Interviewer: The target is nascent polypeptide-associated complex protein from a Candidatus Bathyarchaeota archaeon, possibly just one domain of it.

Target sequence: MRRMSPRQARRMLQQMGMKMEELEGILEVVLRTAEKEIVVEAPSVAVVEMQGTKIFQVAGGRIIERPASTAPEAVKERVSEADVQLLVLQLGVSAEEARRALEEAKGSLAEAILKLQAMKRS

Starting minibinder: RIIAELDGESVPAELVYESPLGGRHLRARVIALEINGRLEFLIFPDASAERAREVARRYREIMEAL

The two are predicted to dock like this:
């Protein structure tokens, strides 16, 4: 009989020298290498300790491979959320206005600031 | 199967994950494994390539025995 509850499986794994604790609330995991980027959406992530080594185990979810995002221009096709938040905090504009200014500036934060400041002068 | 190059060698990689408290970045070694027809990634934030391989082998043995 190999059917076990999740709690029984964890106890068995501990007896075999493996401690495992699942992490909840992980939205995605991105593995960025020199050659490609691997995205796992809605993954199952656990912290595993074996032989004195602590590791992360990622399984399940949807796996997406794409070219490595090392080029600065690649990020500009999708406006950076960090830059959007910076504009909102620094200039007091809405997130939508910040995103639009960054799109028009092709991801240039300095240019987006100048555009937003010019608009506020009227 | 795309992961064969990762399964045979631990590859330095930057791990980025998103949680309700925000994203996190760490440099780690990654080994991709296929266990019972499912792809799993083992991420080693603090291990040498040799140790990562040894731990991954033991992990596969344990998981396949279940």
């Amino acid at each position: 009989m190999r059917r076990m509850s999740p709690r029984q499986a964890r106890r068995m794994l501990q007896q075999m020298g493996m401690k495992m604790e699942e992490l909840e609330g992980i939205l995605e995991v991105v593995l960025r290498t020199a050659e490609k980027e691997i995205v796992v959406e809605a993954p199952s992530v656990a912290v595993v300790e074996m032989q004195g080594t602590k590791i992360f185990q990622v399984a399940g979810g949807r796996i997406i491979e794409r070219p490595a995002s090392t080029a600065p221009e690649a990020v500009k096709e999708r406006v950076s959320e960090a830059d959007v938040q910076l504009l909102v905090l620094q200039l007091g504009v809405s997130a939508e206005e910040a995103r639009r200014a960054l799109e028009e500036a092709k991801g240039s934060l300095a240019e987006a600031i100048l555009k937003l400041q010019a608009m506020k002068r009227s | 199967r795309i992961i064969a190059e990762l399964d045979g060698e631990s590859v330095p990689a930057e791990l980025v994950y998103e949680s309700p408290l925000g994203g996190r970045h760490l440099r780690a070694r990654v080994i991709a494994l296929e266990i019972n027809g499912r792809l799993e990634f083992l991420i080693f934030p603090d291990a040498s390539a040799e140790r990562a391989r040894e731990v991954a082998r033991r992990y596969r043995e344990i998981m396949e025995a279940l």

Every structure and outcome here is computed, and none has been confirmed by experiment.

If E14A, E18D, L26V and R58E were the only differences from the starting binder, would binding stay the same?

Designer: Yes, it is predicted to stay about level. The binder's first strand loses backbone hydrogen bonds and a salt bridge to target Arg32, and the following loop releases target Leu27 and Glu28. Binder Glu58 trades helix contact with target Met50 for a hydrogen bond to Gln51. The contacts don't explain why so much loss costs so little.

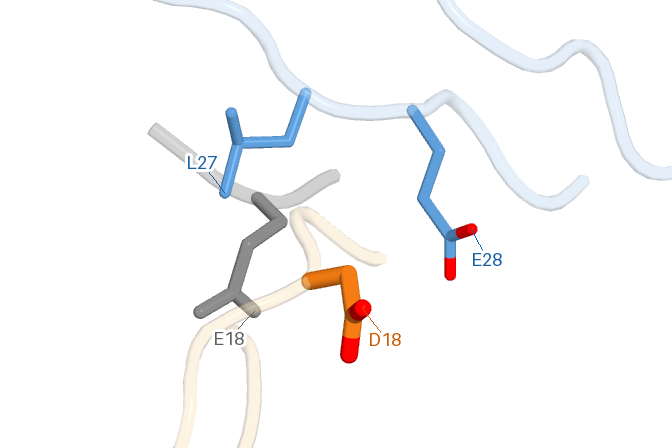
E18D beside target Leu27 and Glu28, with the old side chain gray, the new one orange and target residues blue. Dashes in these pictures mark polar contacts in a single prediction; some don't hold up in repeat predictions, and the text doesn't count them.

Interviewer: Do E5Q, L15I, P45A and L66V make it a weaker binder?

Designer: Not weaker, just equivalent in the prediction. Binder Gln5 gives up a salt bridge to target Lys36 but also escapes the like charge of Glu35. Binder Ile15 gains target Leu31, while Ala45 lets go of Phe56. At the binder's tip, Val66 is still hydrophobic and keeps target Met12 and Leu13.

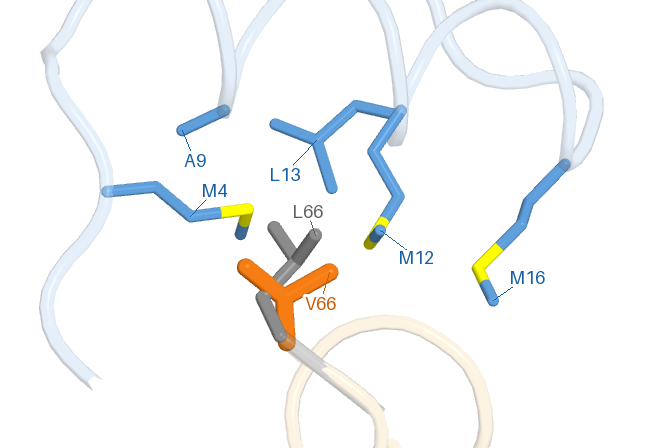
L66V with target Met12, Leu13 and Met16.

Interviewer: Would a candidate with P20E, L26Y, F41W and I62A improve our hit?

Designer: No, it's a lateral change as modelled. In the binder's third strand, Trp41 keeps the backbone bond to target Val58 and still covers Leu31 and Ile38, so another aromatic seems to fit. Binder Ala62 largely withdraws from target Met16 and Met18, perhaps offset by Tyr26 reaching target Leu109 and Glu20 bonding to target Gly25.

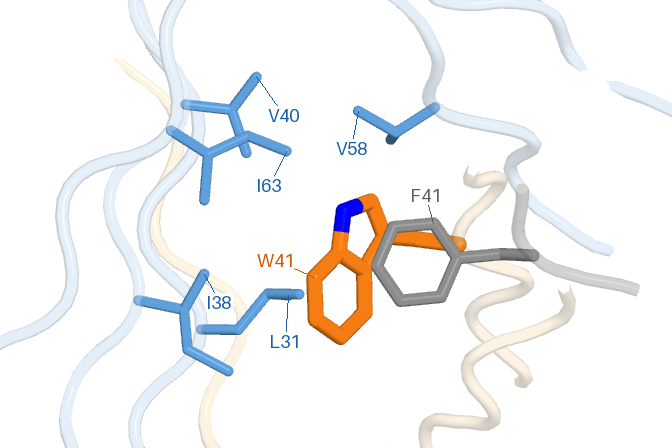
F41W among target Leu31, Ile38, Val40, Val58 and Ile63.

Interviewer: Do L15F, L26I, Y59N and L66D improve binding?

Designer: No, predicted binding gets worse, although binder Phe15 and Ile26 both gain contact with target Phe56. The likelier trouble lies at the binder's helix. Tyr59 lay against target Met18 and Met50 and hydrogen-bonded to Gln57, which the short Asn59 hardly reaches. Binder Asp66 replaces a leucine with a charge and abandons target Met12 and Leu13.

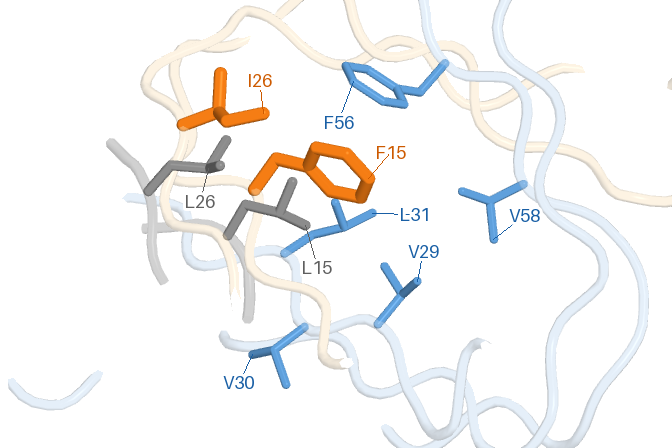
L15F and L26I near target Val29, Leu31, Phe56 and Val58.

Interviewer: With only L6Y, P45E, V55W and M63W changed, would binding hold steady?

Designer: No, it is expected to decrease. Binder Val55 nestled against target Met50 and Thr53, and tryptophan may be too bulky there: the binder moves, and its Leu42 loses target Ile55. Binder Glu45 also loosens the contact with target Phe56. New contacts from binder Tyr6 and Trp63 apparently don't compensate.

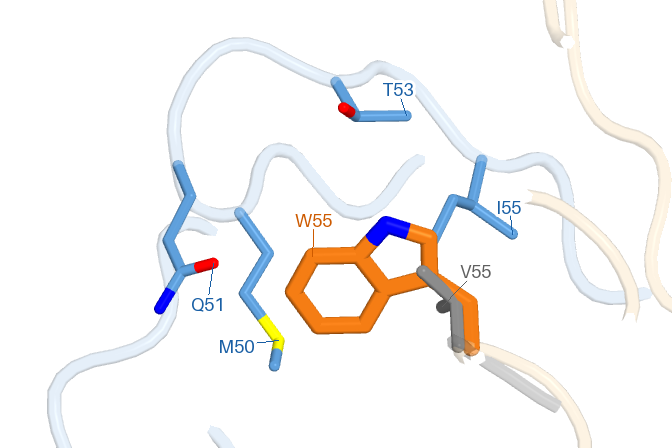
V55W beside target Met50, Thr53 and Ile55.

Interviewer: Is the candidate with A13L, L15A, V16I and R24E any weaker?

Designer: No, it computes as roughly equal. The binder settles differently, with its Ile16 meeting target Phe56 where Val16 had a backbone bond to target Val30. The other swapped residues make no lasting contact. This suggests the first strand can rearrange cheaply.

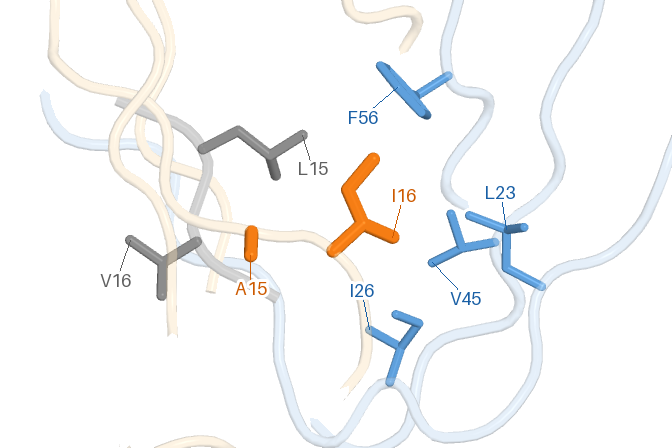
V16I and L15A near target Ile26 and Phe56.

Interviewer: Would adopting P20L, L42K, V55I and A65Y be a step forward?

Designer: No, a predicted setback, and the complex is too uncertain to read new contacts from. Binder Leu42 lay against target Ile55 and Gln57, so a charged lysine could disturb that packing, but the other swaps may share the blame.

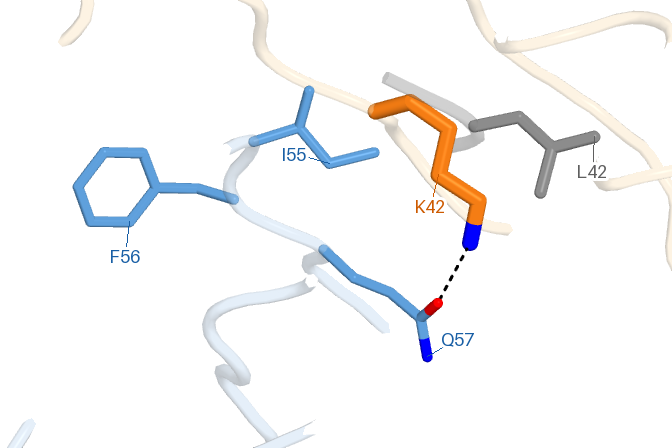
L42K with target Ile55, Phe56 and Gln57.

Interviewer: Do A13Q, L15D, V16L and R58D strengthen binding?

Designer: No, the modelled effect is roughly neutral. The binder shifts, and the swapped first-strand residues all end up without stable contacts, even losing the backbone bond to target Val30. Binder Asp58 leaves target Met50 and hydrogen-bonds to Gln51, as glutamate did, so that helix position seems to accept either charge.

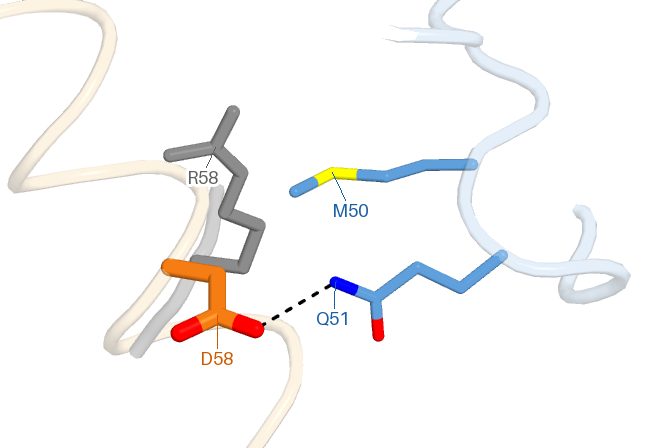
R58D beside target Met50 and Gln51.

Interviewer: Suppose L6F, A13Q, L15Y and F41S were the only changes. Would binding be unchanged?

Designer: No, it should fall, according to the prediction. Binder Ser41 retains the backbone bond to target Val58 but loses phenylalanine's hydrophobic contacts with Leu31, Ile38, Val40 and Ile63. Binder Phe6 covers only part of that patch, while Gln13 and Tyr15 stay clear of the target. I infer that strand pairing needs side-chain packing here too.

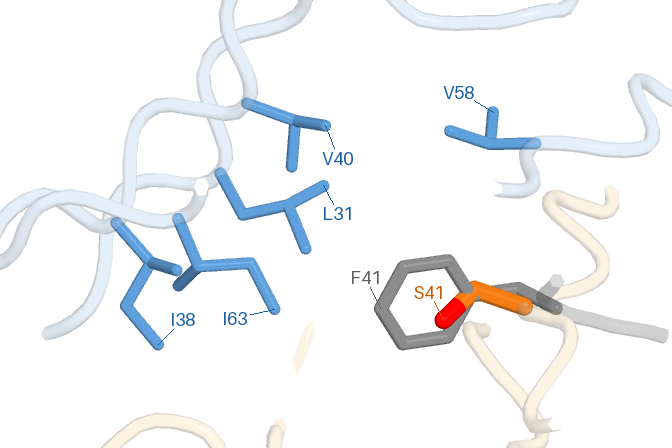
F41S among target Leu31, Ile38, Val40 and Ile63.

Interviewer: Do E14Q, E54H, R58Y and Y59W weaken it?

Designer: No, predicted binding is comparable. Binder Trp59 lies against target Val48, Met50 and Gln57, so a large ring may do the job without tyrosine's hydrogen bond. Binder Gln14 keeps its backbone bond to target Arg32 but drops the salt bridge. Binder Tyr58 only grazes the target, and His54 stays away.

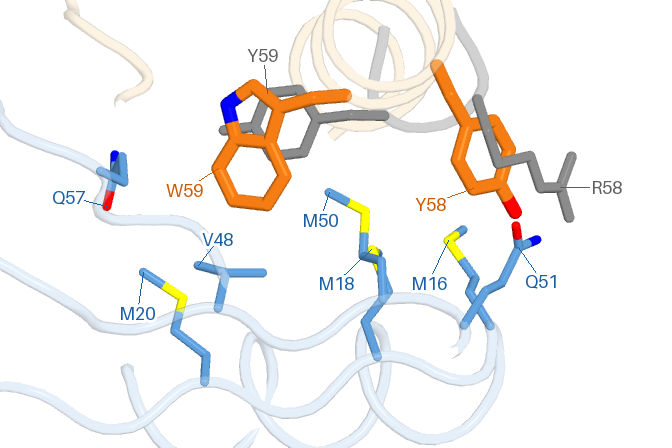
Y59W and R58Y near target Met16, Val48, Met50 and Gln57.

Interviewer: Would switching to E14P, Y17F, S19R and R58A improve our hit?

Designer: No, it's a sideways move in the prediction. Proline has no backbone NH to donate, and binder Pro14 loses target Arg32. As the binder repositions, its Phe17 leaves target Ile26 and Val29, and its Ala58 only brushes Met50. Again, first-strand contacts look dispensable.

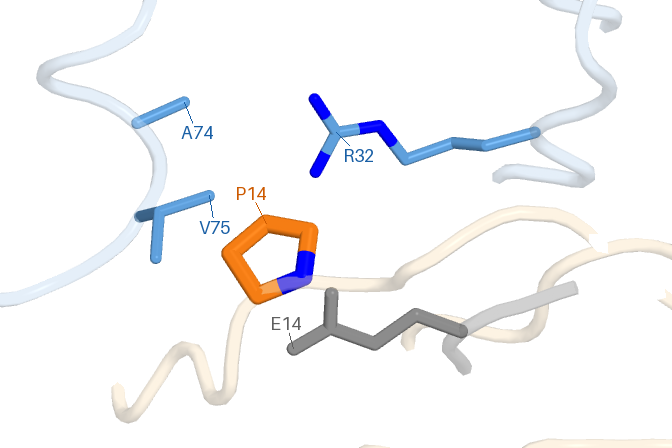
E14P near target Arg32, Ala74 and Val75.

Interviewer: Do A13S, E14N, E40R and I43P help binding?

Designer: No, it is predicted to be far worse, with no reliable placement of the binder. Its Ile43 paired with the backbone of target Phe56 and touched both that ring and Leu31. Proline would plausibly disrupt the pairing. Binder Glu40, which hydrogen-bonded to target Gln57, changes too, so the cause isn't isolated.

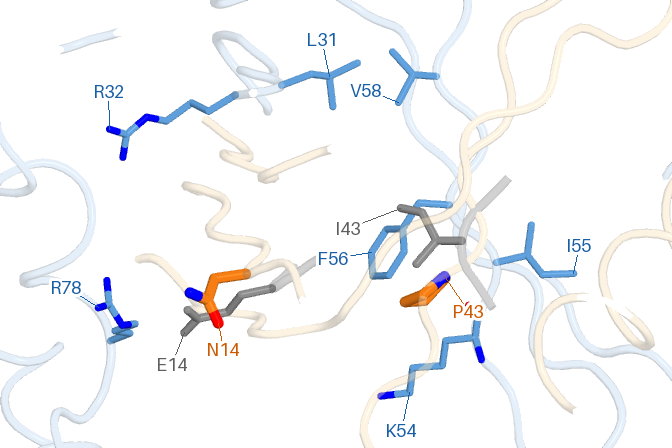
I43P and E14N with target Leu31, Arg32 and Phe56.

Interviewer: If the candidate differed only by Y17H, E40W, I43R and Y59L, would binding be preserved?

Designer: No, a large drop is predicted, and the binding arrangement is unresolved. Arginine at binder position 43 would bring a charge to hydrophobic target Leu31 and Phe56. The candidate also removes the binder side chains that hydrogen-bonded to target Gln57, Glu40 and Tyr59, so several causes are possible.

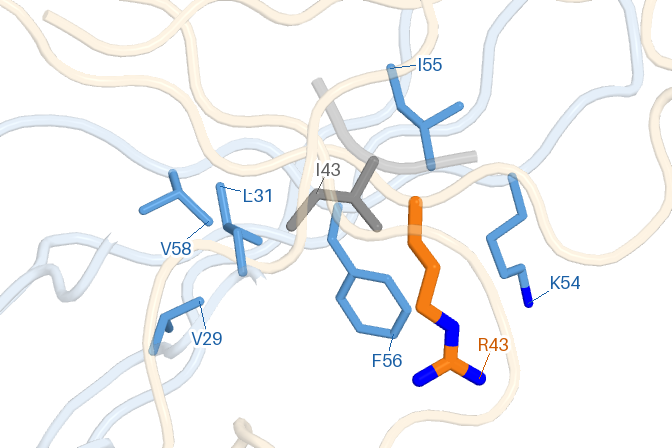
I43R near target Leu31, Phe56 and Val58.

Interviewer: Do R1S, A13L, Y17I and H25R give a weaker binder?

Designer: Not weaker; predicted to be stronger, in fact, so this becomes the working design. Binder Leu13 reaches target Leu31, which alanine didn't, although A13L also appeared in a neutral candidate. Binder Ile17 keeps target Ile26 but not Val29, Ser1 makes no contact, and Arg25 sits near the like charge of target Arg32. The contacts don't clearly account for the gain.

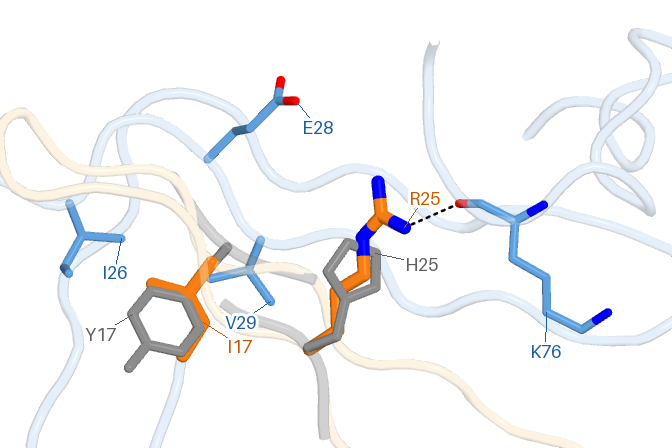
Y17I and H25R near target Ile26, Glu28 and Val29.

Interviewer: Would adding P20H, F41L, E54R and I62L improve on the working design?

Designer: No, the two are predicted to be about even, so it stays. Binder Leu41 keeps the backbone bond to target Val58 but loses contact with Leu31 and Val40. Binder Leu62 preserves the contacts with target Met16 and Met18, and Arg54 stays clear. Binder His20 adds a backbone bond to target Gly25, possibly balancing the loss.

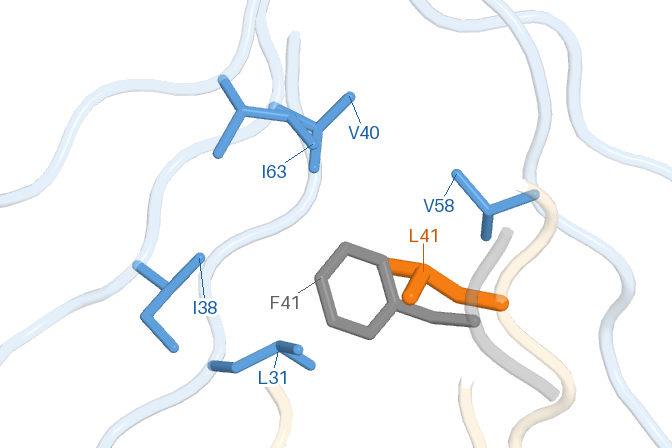
F41L among target Leu31, Val40 and Val58.

Interviewer: Do E14K, S19D, L42F and R51Y improve binding?

Designer: No, modelled binding is far worse. Binder Lys14 loses the salt bridge to target Arg32 and pairs with Val30 as the strand slides. Binder Phe42 loses target Ile55, and Tyr51 gives up arginine's hydrogen bonds to target Gln51 and Thr53. Since that salt bridge has been expendable before, I suspect those latter losses matter more.

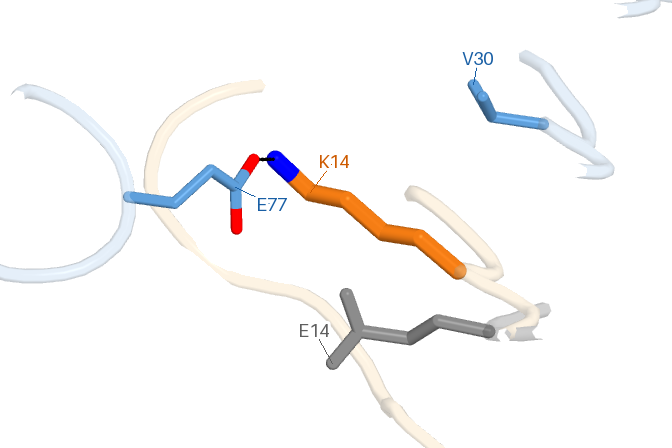
E14K with target Val30 and Glu77.

Interviewer: With just I3Y, L13F, I43M and F44W added, would binding remain the same?

Designer: No, the prediction falls sharply and offers no trustworthy complex. Binder Leu13, Ile43 and Phe44 touched target Leu31, Phe56 and Ile55, respectively. Methionine lacks isoleucine's strand-favoring branch, and the larger rings may crowd the interface, but those are only inferences.

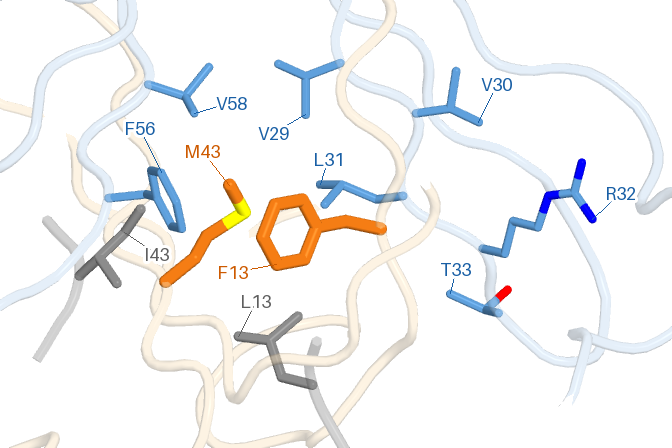
I43M and L13F near target Leu31, Arg32 and Phe56.

Interviewer: Do V16I, S19G, E40H and E54R make it a weaker binder?

Designer: No, it is predicted to be far stronger, and it becomes the working design. The binder's first strand slides by two residues: Ile16 pairs with target Leu27 and Glu28 instead of Val30, and Glu14 takes over Val30 while keeping its salt bridge to target Arg32. Binder His40 retains target Ala59 but loses the bond to Gln57, and Arg54 only skims target Gln51. Binder Gly19 makes no contact, though its flexibility may ease the slide. No swap gets sole credit: V16I and E54R each appeared in neutral candidates, and a similar slide accompanied a large predicted loss.

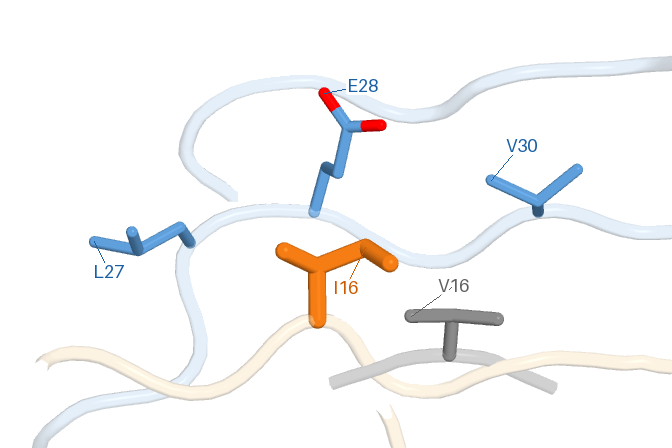
V16I beside target Leu27, Glu28 and Val30.

Interviewer: Which design is best overall?

Designer: That one, predicted to bind far better than the start, with a confidently modelled interface. It carries R1S, A13L, V16I, Y17I, S19G, H25R, E40H and E54R.

Final sequence: SIIAELDGESVPLELIIEGPLGGRRLRARVIALEINGRLHFLIFPDASAERARRVARRYREIMEAL

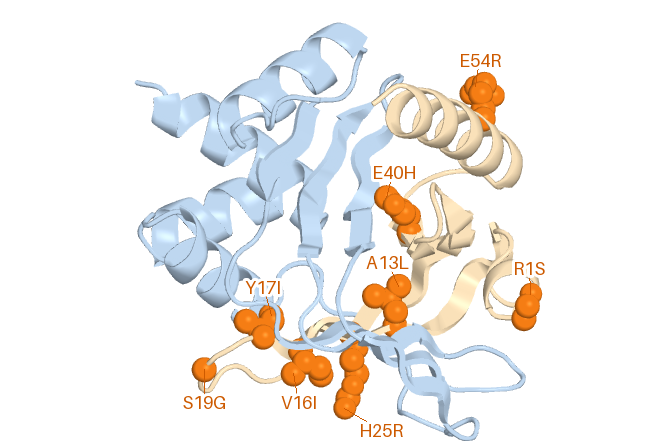
The whole final complex, with the target pale blue, the binder pale orange and side chains that differ from the start as orange spheres.

Interviewer: What does this target want from a binder?

Designer: The predictions favor a hydrophobic strand paired with the backbone of target Phe56 and Val58. On the binder, that means a sizeable nonpolar residue at 41, then Leu42, Ile43 and Phe44.

Along the binder's helix, they favor Arg51 bonding to target Gln51 and Thr53, a compact Val55 against target Met50, a large aromatic at 59, and a nonpolar residue at 66 for target Met12 and Leu13. Binder positions 54 and 58 are permissive.

The binder's first strand tolerates many swaps. In the best prediction it pairs along target Leu27 to Arg32, with binder Leu13 against target Leu31 and binder Ile17 reaching target Leu86, while binder Arg24 forms a salt bridge with target Asp83.

The predictions argue against proline or charge at binder positions 42 and 43, small polar residues at 41 or 59, bulk at 55 and an acid at 66. Even conservative swaps from 42 to 44 deserve caution, though each of these warnings rests on candidates with several swaps at once.